The surface that the binder covers is mostly helical: exposed hydrophobic side chains lie together in a patch, with charged and polar residues around them. It belongs to an HDOD domain-containing protein from Gammaproteobacteria, and the sequence used here may be a single domain of that protein. The binder is a nanobody. All structures and binding outcomes described here come from a prediction model, and none has been measured.

Target sequence: QVLALQLFREVCAPEPDFVRIESIITQDVALSYKLLRFVNTQITTLEVEISSFRQALIYLGQDKLKQFVSLVVASYISSNKPR

Starting nanobody: QVQLVESGGGLVQAGGSLRLSCAVSGRTSGIYAVGWFRQAPGKEREFVATISVVFDSTLYADSVKGRFTISRDTAKNMVFLQMNSLKIEDTALYYCAVNDRSRSGYLVTPEAYNYWGQGTQVTVSS

Predicted starting complex, target first:
């Protein structure tokens, strides 16, 4: 909801505050789980184990994190779609 | 612009240790991660380890986990790769590389890194 939009704004900033990004995502267990799942399902040939939230953030970098957040926001908008 | 200079490579017997250094200079304020990659003859460049300068946290390839340790000295703008229990298959040219957030891609892939050193050779003998 509000956290997803705040996250998108922060991730898209010219100089994102990654401490704030981590804080926002970790406040929401569902967001944290979705991030770990996104990372693990997007990788088919990776010889790297990602078992923590920080490792997922390191793995993704800014661009792929923005991509993930965009998908989450779009999913939320679809669930609440207007007429 | 970022410049990278690797050092510390050499010839070592299997089971031995080496410590690689990467001196990072130039415009360092935008750096997100510093990683180590390696390339053996006839193979593609392979991810070894990366450290996020933002989170001060690390990620390792499964093949080196438990044997190699990446670390950094922020005061000196240095990144290190401590390599223990070296195996013949660790023989390769080792590169350090920087992601300054300008490249797209997963930080375990070479495509995500936009500045590269010239490499330092590590040769492990039996």
């Amino acid at each position: 909801q509000v956290l997803a939009l705040q996250l998108f704004r922060e991730v898209c900033a010219p100089e994102p505050d990654f401490v704030r990004i981590e804080s926002i995502i970790t406040q929401d267990v569902a967001l944290s789980y979705k991030l770990l799942r996104f990372v693990n399902t997007q990788i088919t040939t990776l010889e790297v184990e990602i078992s923590s939230f920080r490792q997922a953030l390191i793995y993704l970098g800014q661009d792929k994190l923005k991509q993930f957040v965009s998908l989450v926001v779009a999913s939320y908008i679809s669930s609440n779609k207007p007429r | 612009q970022v410049q990278l200079v690797e050092s510390g490579g050499g010839l070592v017997q299997a089971g031995g240790s080496l410590r690689l250094s990467c001196a990072v200079s130039g415009r360092t304020s935008g750096i997100y991660a510093v990683g180590w990659f390696r390339q053996a003859p006839g193979k593609e460049r392979e991810f070894v380890a990366t450290i996020s300068v933002v989170f001060d946290s690390t990620l390792y390839a499964d093949s080196v986990k438990g044997r190699f340790t990446i670390s950094r000295d922020t005061a000196k703008n240095m990144v290190f790769l401590q390599m223990n229990s070296l195996k013949i298959e660790d023989t390769a040219l080792y590169y350090c590389a920087v992601n300054d957030r300008s490249r797209s891609g997963y930080l375990v892939t070479p495509e995500a890194y936009n500045y590269w050193g010239q490499g330092t050779q590590v040769t492990v003998s039996s």

Residues are numbered sequentially along each chain, not by an antibody scheme, and mutations always refer to the binder.

In the starting model, Phe55 of the binder's CDR2 loop rests against target Phe18, Glu22, Arg54 and Leu57. Binder Leu59 lies over a neighboring stretch that includes target Ile58 and Tyr59. From CDR3, binder Tyr106, Leu107 and Val108 gather around that same target tyrosine, while CDR1 reaches target Phe18 through binder Tyr32. Each mutant is made from the running best and compared with it, beginning with this design.

## Mutant 1

S52E+F55L+S57R is predicted to be highly damaging, and the starting design stays. In that design, binder Ser52 touches target Ile58, while binder Ser57 and Phe55 meet target Arg54. The mutant cannot be placed reliably, so any explanation is an inference: it puts a charge beside a hydrophobic side chain, removes an aromatic ring and brings two arginines together.

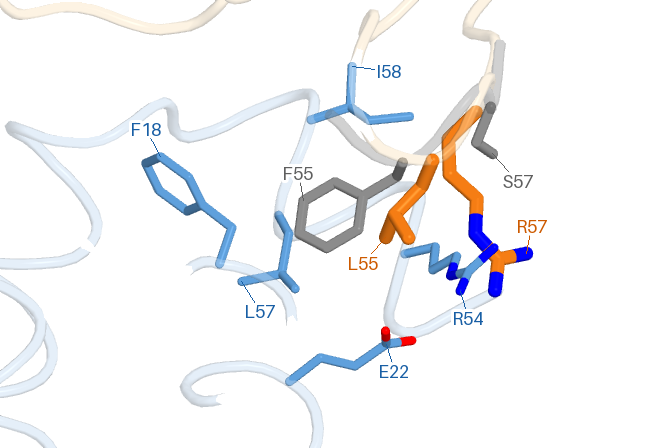
F55L and S57R, laid onto the earlier pose, with old side chains in gray, new ones in orange and target residues, including Phe18, Glu22 and Arg54, in blue. Only one of the repeated predictions is pictured each time, with dashes for its possible hydrogen bonds; the text goes by what most predictions agree on, which may be fewer bonds.

## Mutant 2

F55Q+T58V+R101M ranks far lower. Binder Phe55 and Arg101 both lean on target Phe18 in the running best, whereas binder Thr58 only grazes the surface. No dependable pose emerges. A flexible, polar glutamine may cover the patch less well than a phenyl ring, though its effect cannot be separated from the others.

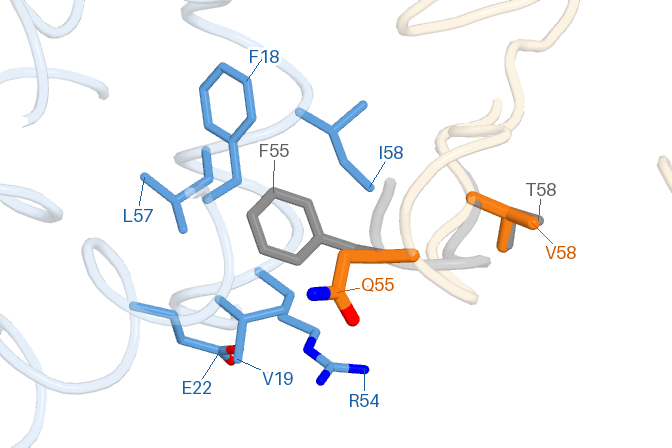
F55Q and T58V on the earlier pose, near target Phe18, Arg54 and Ile58.

## Mutant 3

The calculation strongly disfavors F55Y+R101H+Y106T+L107E. The first two mutations alter residues that touch target Phe18, and the others alter the CDR3 segment lying along target Ile58 to Gly61. The new contacts are uncertain, but burying a glutamate where binder Leu107 meets target Ile58 would probably be costly.

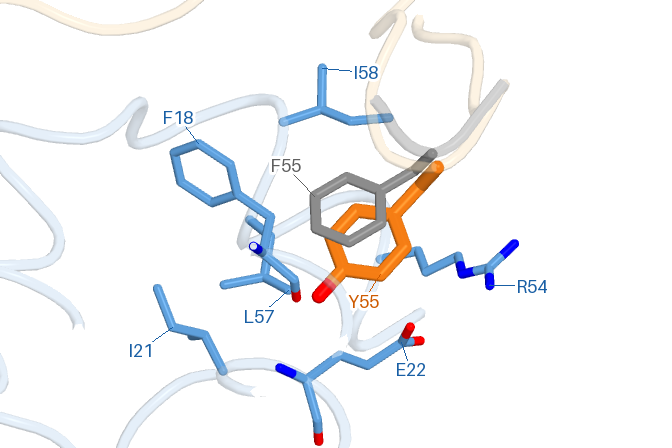
F55Y on the earlier pose, among target Phe18, Glu22, Arg54 and Leu57.

## Mutant 4

Y32V+V54M+T58L is a much poorer predicted binder. Binder Tyr32 contacts target Phe18 and Gly61 and hydrogen-bonds to the backbone of target Leu57; binder Val54 also touches that phenylalanine. A valine side chain cannot make this hydrogen bond, and the other two replacements add bulk. Without a settled pose, the cause remains open.

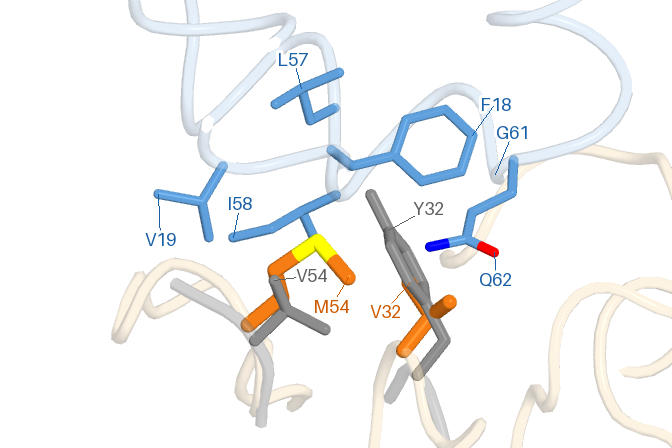
Y32V and V54M beside target Phe18, Leu57 and Gly61.

## Mutant 5

L59A+R101F+G105Q is predicted to be strongly deleterious, leaving the starting design as the running best. Binder Leu59 spans target Val48, Ile50, Gln55, Ile58 and Tyr59, a largely hydrophobic area that alanine is probably too short to cover. Replacing binder Arg101, beside target Phe18, or the flexible binder Gly105 may also matter. The model offers no trustworthy arrangement to distinguish these possibilities.

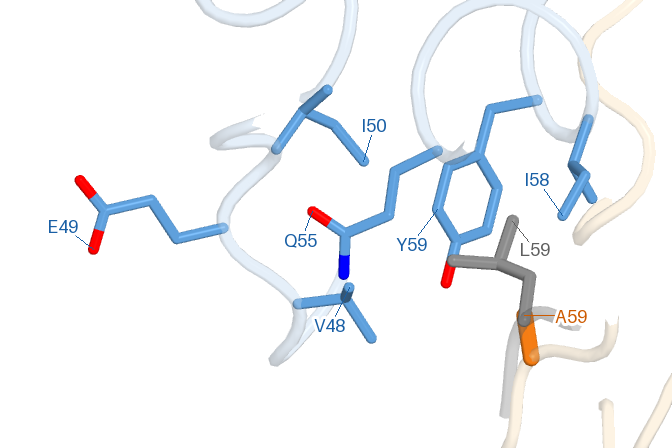
L59A facing target Val48, Ile50, Ile58 and Tyr59.

## Mutant 6

S52L+F55W+S104L+Y106S is predicted to be advantageous and becomes the running best, with all four mutations carried forward. Binder Leu52 meets target Ile58 as the serine did, now with a hydrophobic side chain. Binder Trp55 keeps contact with target Glu22, Arg54 and Leu57, exchanges target Phe18 for Val19, and loses the backbone hydrogen bond to the arginine.

In CDR3, binder Leu104 replaces the serine's hydrogen bond to target Asp63 with main-chain bonds to target Gln62 and Asp63. Binder Ser106 gives up the tyrosine's packing but bonds to the backbone of target Tyr59, and binder Leu107 shifts its main-chain bond from that residue to target Ile58. Binder Tyr32 loses its hydrogen bond. Fuller hydrophobic coverage and a reseated CDR3 plausibly explain the gain, but no single mutation can be credited.

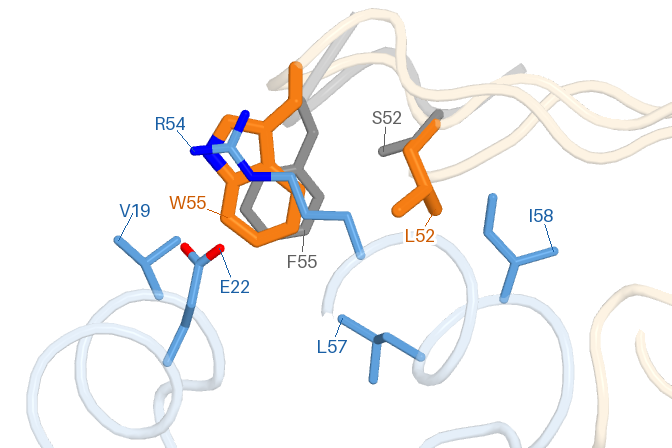
F55W and S52L near target Val19, Arg54 and Ile58, with the old binder laid onto the new pose.

## Mutant 7

S57T+L104I+V108E ranks far below the new running best. The original residues touch target Arg54, the Gln62 and Asp63 pair, and Tyr59, respectively. The mutant's placement is unresolved. Glutamate may be a poor substitute for valine against an aromatic ring, and isoleucine, branched near the backbone, could disturb the main-chain bonds at binder position 104.

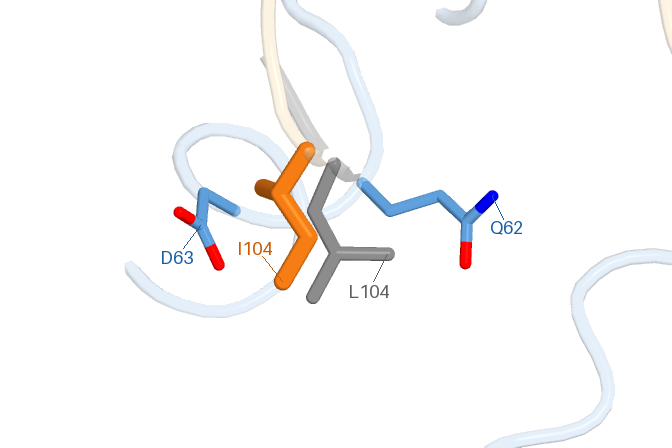
L104I on the earlier pose, beside target Gln62 and Asp63.

## Mutant 8

S57G+L59I+L107M+V108L is heavily disfavored by the calculation. Binder Leu59, Leu107 and Val108 together cover target Ile58 and Tyr59. Their replacements are all hydrophobic, yet no convincing complex forms in the model. Side-chain shape may therefore matter here, although glycine at binder position 57 could also loosen CDR2.

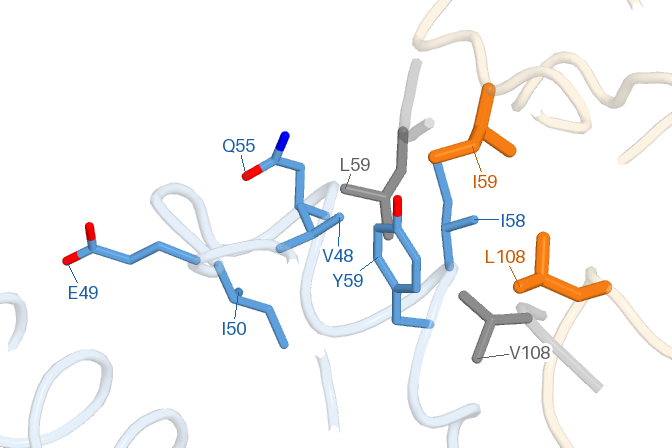
L59I and V108L around target Ile50, Ile58 and Tyr59.

## Mutant 9

W55Q+S57H+T58N+L104R is a poorer predicted binder and is not retained. Binder Arg104 gains salt bridges to target Glu15 and Asp63, and binder His57 and Asn58 preserve their predecessors' contacts. Binder Gln55, however, merely brushes target Arg54, where tryptophan covers a broad patch. The new charge pairs apparently fail to compensate for the lost aromatic packing.

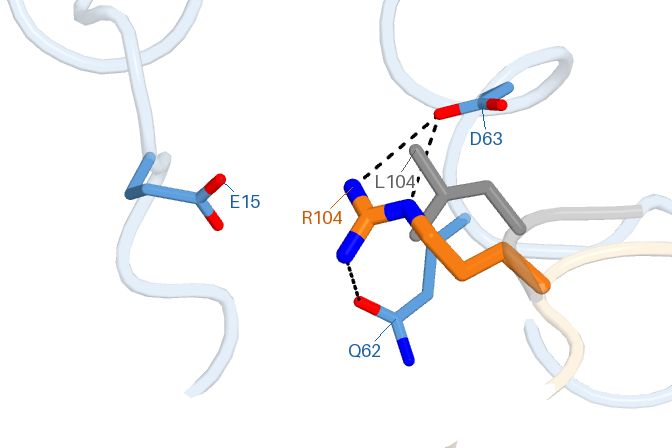
L104R with target Glu15, Gln62 and Asp63.

## Mutant 10

Y32N+V54S+S57Y is a far better predicted binder, and its three mutations pass into the running best. Where binder Ser57 touches only target Arg54, the tyrosine lies against target Arg54, Gln55 and Ile58. Its ring suits a surface formed by a hydrophobic residue and the aliphatic stems of polar ones. Binder positions 32 and 54 have little contact either before or after.

Nearby, binder Leu52 now reaches target Arg54 and Leu57, and binder Trp55 touches target Phe18 and hydrogen-bonds to target Glu22. Binder Arg101 bonds to target Gln62, while contacts with target Val48 and Ile50 lapse. The new tyrosine is the most visible candidate for the gain, but the other mutations may help indirectly.

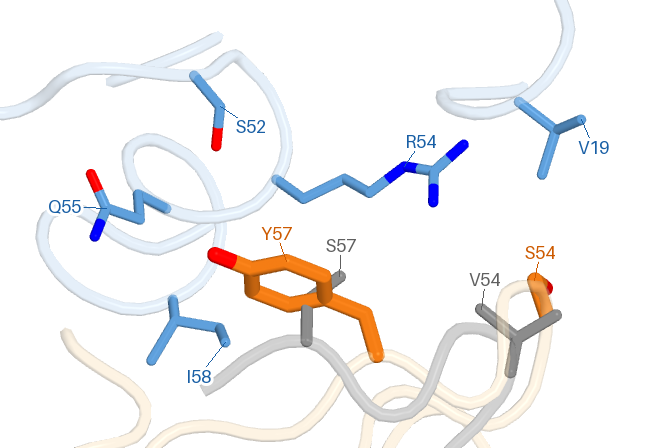
S57Y and V54S near target Val19, Arg54, Gln55 and Ile58.

## Mutant 11

L52F+W55Y+Y57F is predicted to be severely damaging. Binder Leu52, Trp55 and Tyr57 all converge on target Arg54 in the running best. Although every replacement is aromatic, the mutant has no well-defined pose. Crowding at binder position 52, loss of the indole and loss of the tyrosine hydroxyl are all possible causes.

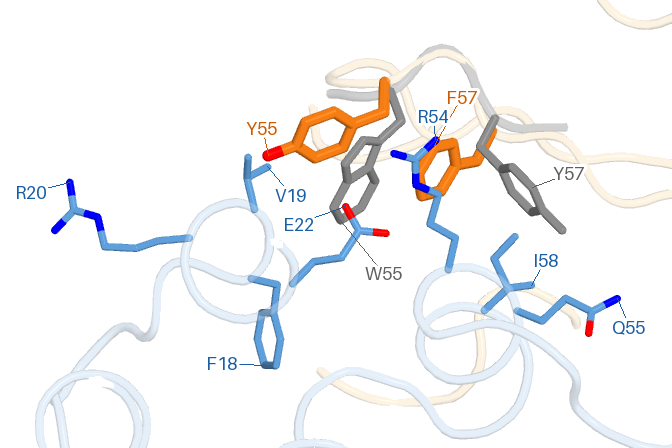
W55Y and Y57F on the earlier pose, near target Glu22, Arg54 and Gln55.

## Mutant 12

L52F+S54F+L107W ranks much lower. Binder Leu52 and Leu107 both press against target Ile58, while binder Ser54 scarcely reaches target Val19. Each replacement is larger, so overfilling the interface is a reasonable inference, though the modelled complex is too uncertain to show it.

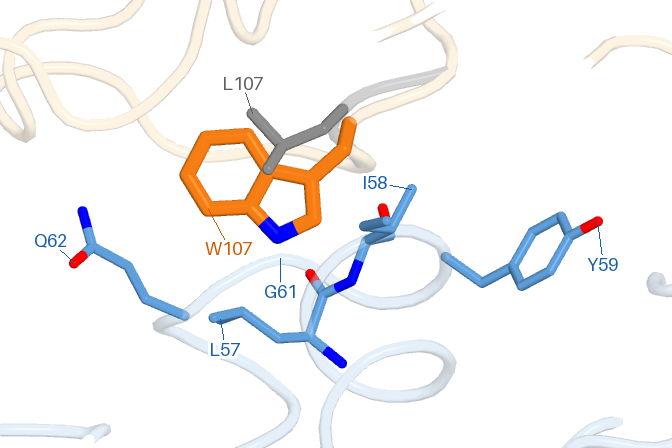
L107W on the earlier pose, by target Ile58, Tyr59 and Gly61.

## Mutant 13

The calculation sharply disfavors S54T+Y57D+L104R+G105F. Binder Asp57 keeps contact with target Arg54 but loses target Gln55 and Ile58, and the hydrogen bond from binder Trp55 to target Glu22 disappears. Binder Thr54 and Phe105 remain marginal to the interface. Binder Arg104 forms a salt bridge with target Asp63, which again seems insufficient to offset reduced CDR2 packing.

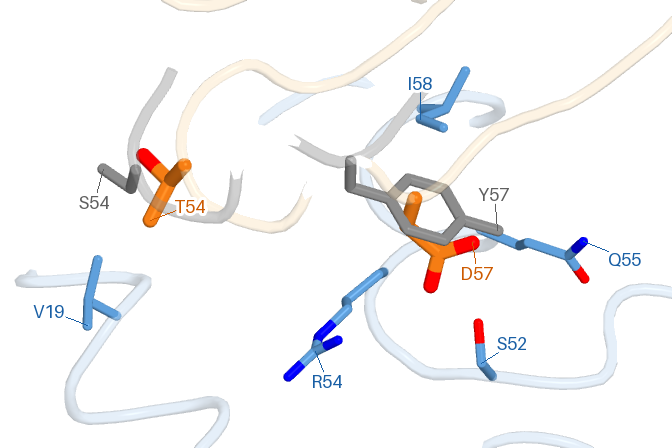
Y57D and S54T beside target Val19, Arg54, Gln55 and Ile58.

## Mutant 14

Y57F+S106P+L107R is predicted to be very deleterious. In the running best, binder Ser106 bonds to the backbone of target Ile58 and Tyr59, and binder Tyr57 and Leu107 both touch the isoleucine. The mutations remove two hydroxyls, constrain CDR3 and bring a charge to hydrophobic surface. Any of these might account for the lack of a reliable pose.

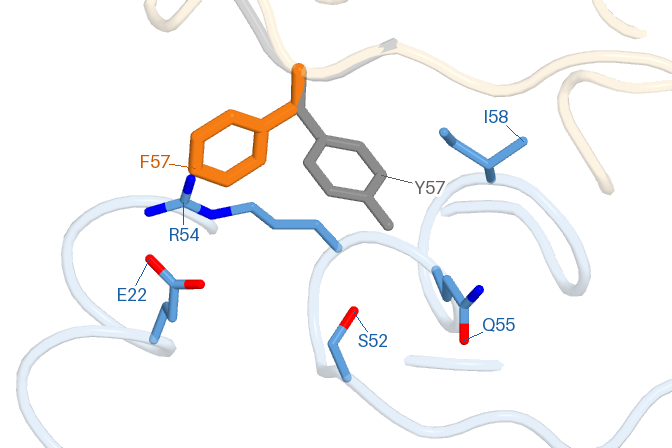
Y57F on the earlier pose, against target Arg54, Gln55 and Ile58.

## Mutant 15

L52S+W55Y+S106Y+L107M gives a far poorer predicted binder. Its contacts cannot be assigned with confidence. Shrinking binder Leu52 and Trp55 probably uncovers part of target Arg54 and Leu57, while the CDR3 changes may disrupt the close approach to the backbone of target Ile58 and Tyr59.

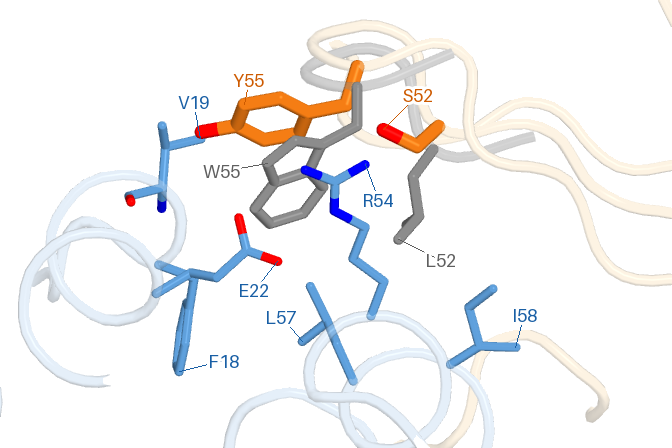
W55Y and L52S on the earlier pose, near target Arg54, Leu57 and Ile58.

## Mutant 16

W55F+Y57S+L104S+S106Y ranks far lower than the running best. All four mutations restore starting residues, and the resulting pose is doubtful. Phenylalanine cannot reproduce the indole's likely bond to target Glu22, and serine offers less surface to target Gln55 and Ile58. The CDR3 reversions, near target Tyr59 and Asp63, may add to the loss.

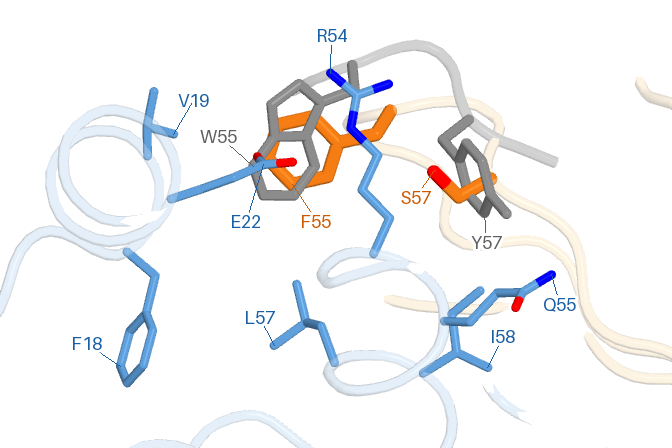
W55F and Y57S with target Phe18, Glu22, Arg54 and Ile58.

## Mutant 17

W55Y+Y57R+V108I is strongly disfavored by the calculation, which finds no secure placement for it. Arginine in place of binder Tyr57 could repel target Arg54. The smaller ring at binder position 55 and the extra bulk against target Tyr59 may also fit less well.

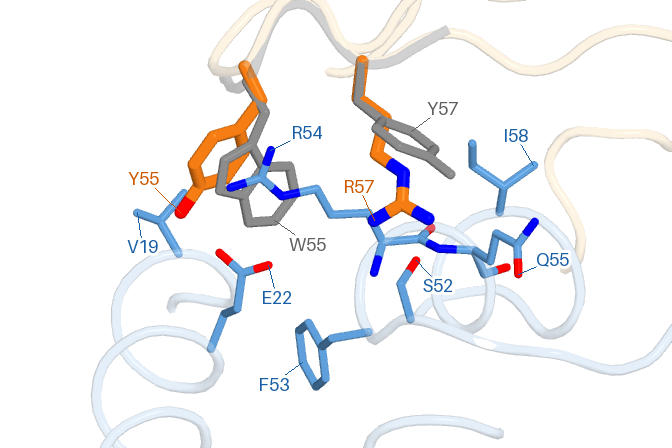
W55Y and Y57R on the earlier pose, around target Glu22, Arg54 and Gln55.

## Mutant 18

W55Y+Y57A+R101G+S106P is predicted to be highly deleterious. Binder Tyr55 hydrogen-bonds to the backbone of target Phe18 and Val19 but loses target Glu22, and binder Ala57 touches only target Arg54. Binder Gly101 lets go of target Gln62, while binder Pro106 trades the serine's hydrogen bonds for contact with target Leu60. These losses appear to outweigh the new contacts, including those gained at target Glu47 and Ile50.

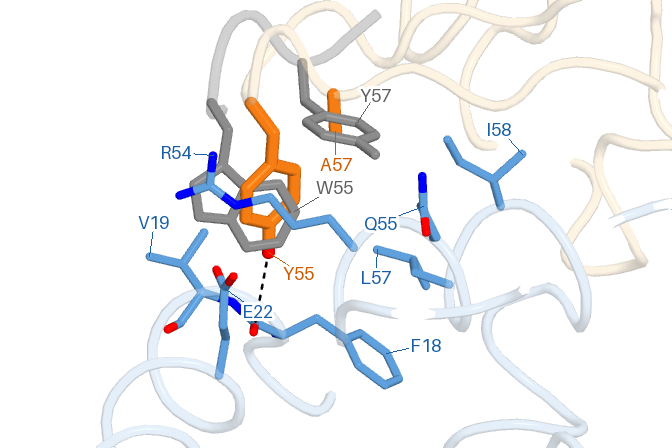
W55Y and Y57A near target Phe18, Val19, Glu22 and Arg54.

## Mutant 19

W55F+Y57S+L107P is a much poorer predicted binder. The CDR2 mutations shrink two side chains that flank target Arg54. Binder Leu107 shares a main-chain hydrogen bond with target Ile58, which proline, rigid and lacking an amide hydrogen, could disrupt. No credible pose is available to confirm either explanation.

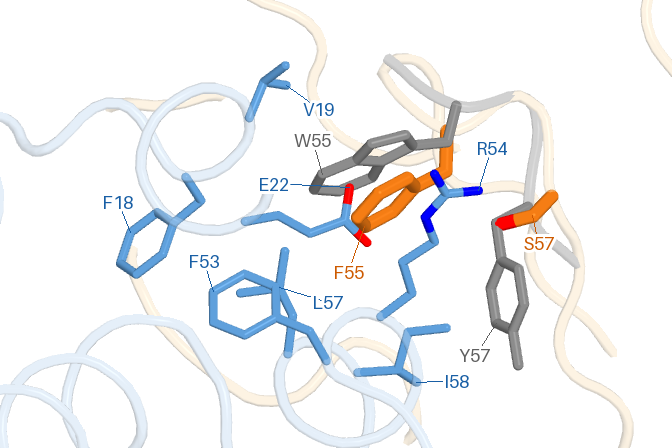
W55F and Y57S on the earlier pose, by target Glu22, Arg54 and Ile58.

## The final design and what the target wants

The best design overall is mutant 10, which differs from the start by Y32N+S52L+V54S+F55W+S57Y+S104L+Y106S. It ranks far higher than the starting nanobody, and its interface is predicted with moderate confidence.

Final nanobody: QVQLVESGGGLVQAGGSLRLSCAVSGRTSGINAVGWFRQAPGKEREFVATILVSWDYTLYADSVKGRFTISRDTAKNMVFLQMNSLKIEDTALYYCAVNDRSRLGSLVTPEAYNYWGQGTQVTVSS

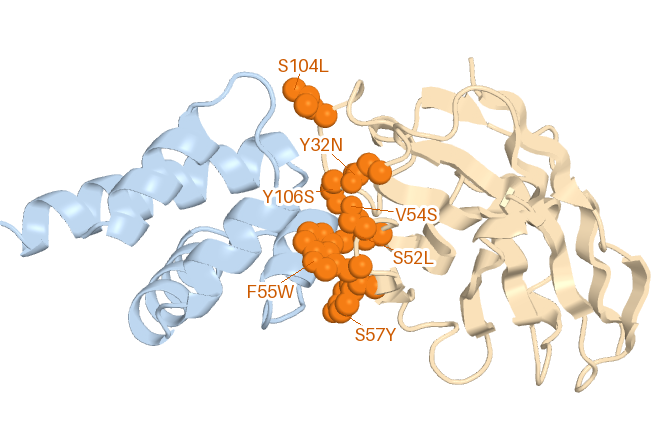
The whole final complex, with the target in pale blue, the binder in pale orange and side chains that differ from the start as orange spheres.

The predictions favor a binder that fits closely around the target helix bearing Arg54, Leu57, Ile58 and Tyr59. Because every mutant combines several mutations, preferences at individual positions remain inferences. In CDR2, the favored set is a large aromatic with a hydrogen-bond donor, Trp55, reaching target Phe18, Val19 and Glu22; a second aromatic, Tyr57, across target Arg54, Gln55 and Ile58; and a medium aliphatic, Leu52, beside them. Binder Thr50 and Leu59 add to the cover over target Ile58.

In CDR3, the predictions favor a small hydroxyl side chain, Ser106, that bonds to the target backbone, followed by hydrophobic Leu107 and Val108 against target Ile58 and Tyr59. Binder Arg101 and Leu104 meet the polar edge at target Gln62 and Asp63.

The calculations disfavor combinations that shrink binder Trp55, Tyr57 or Leu59, put charges at binder positions 52, 57, 107 or 108, enlarge binder Leu52 or Leu107 to aromatics, or introduce proline at 106 or 107. Even conservative replacements fare poorly when combined, and salt bridges at the edge do not appear to make up for lost packing at the center.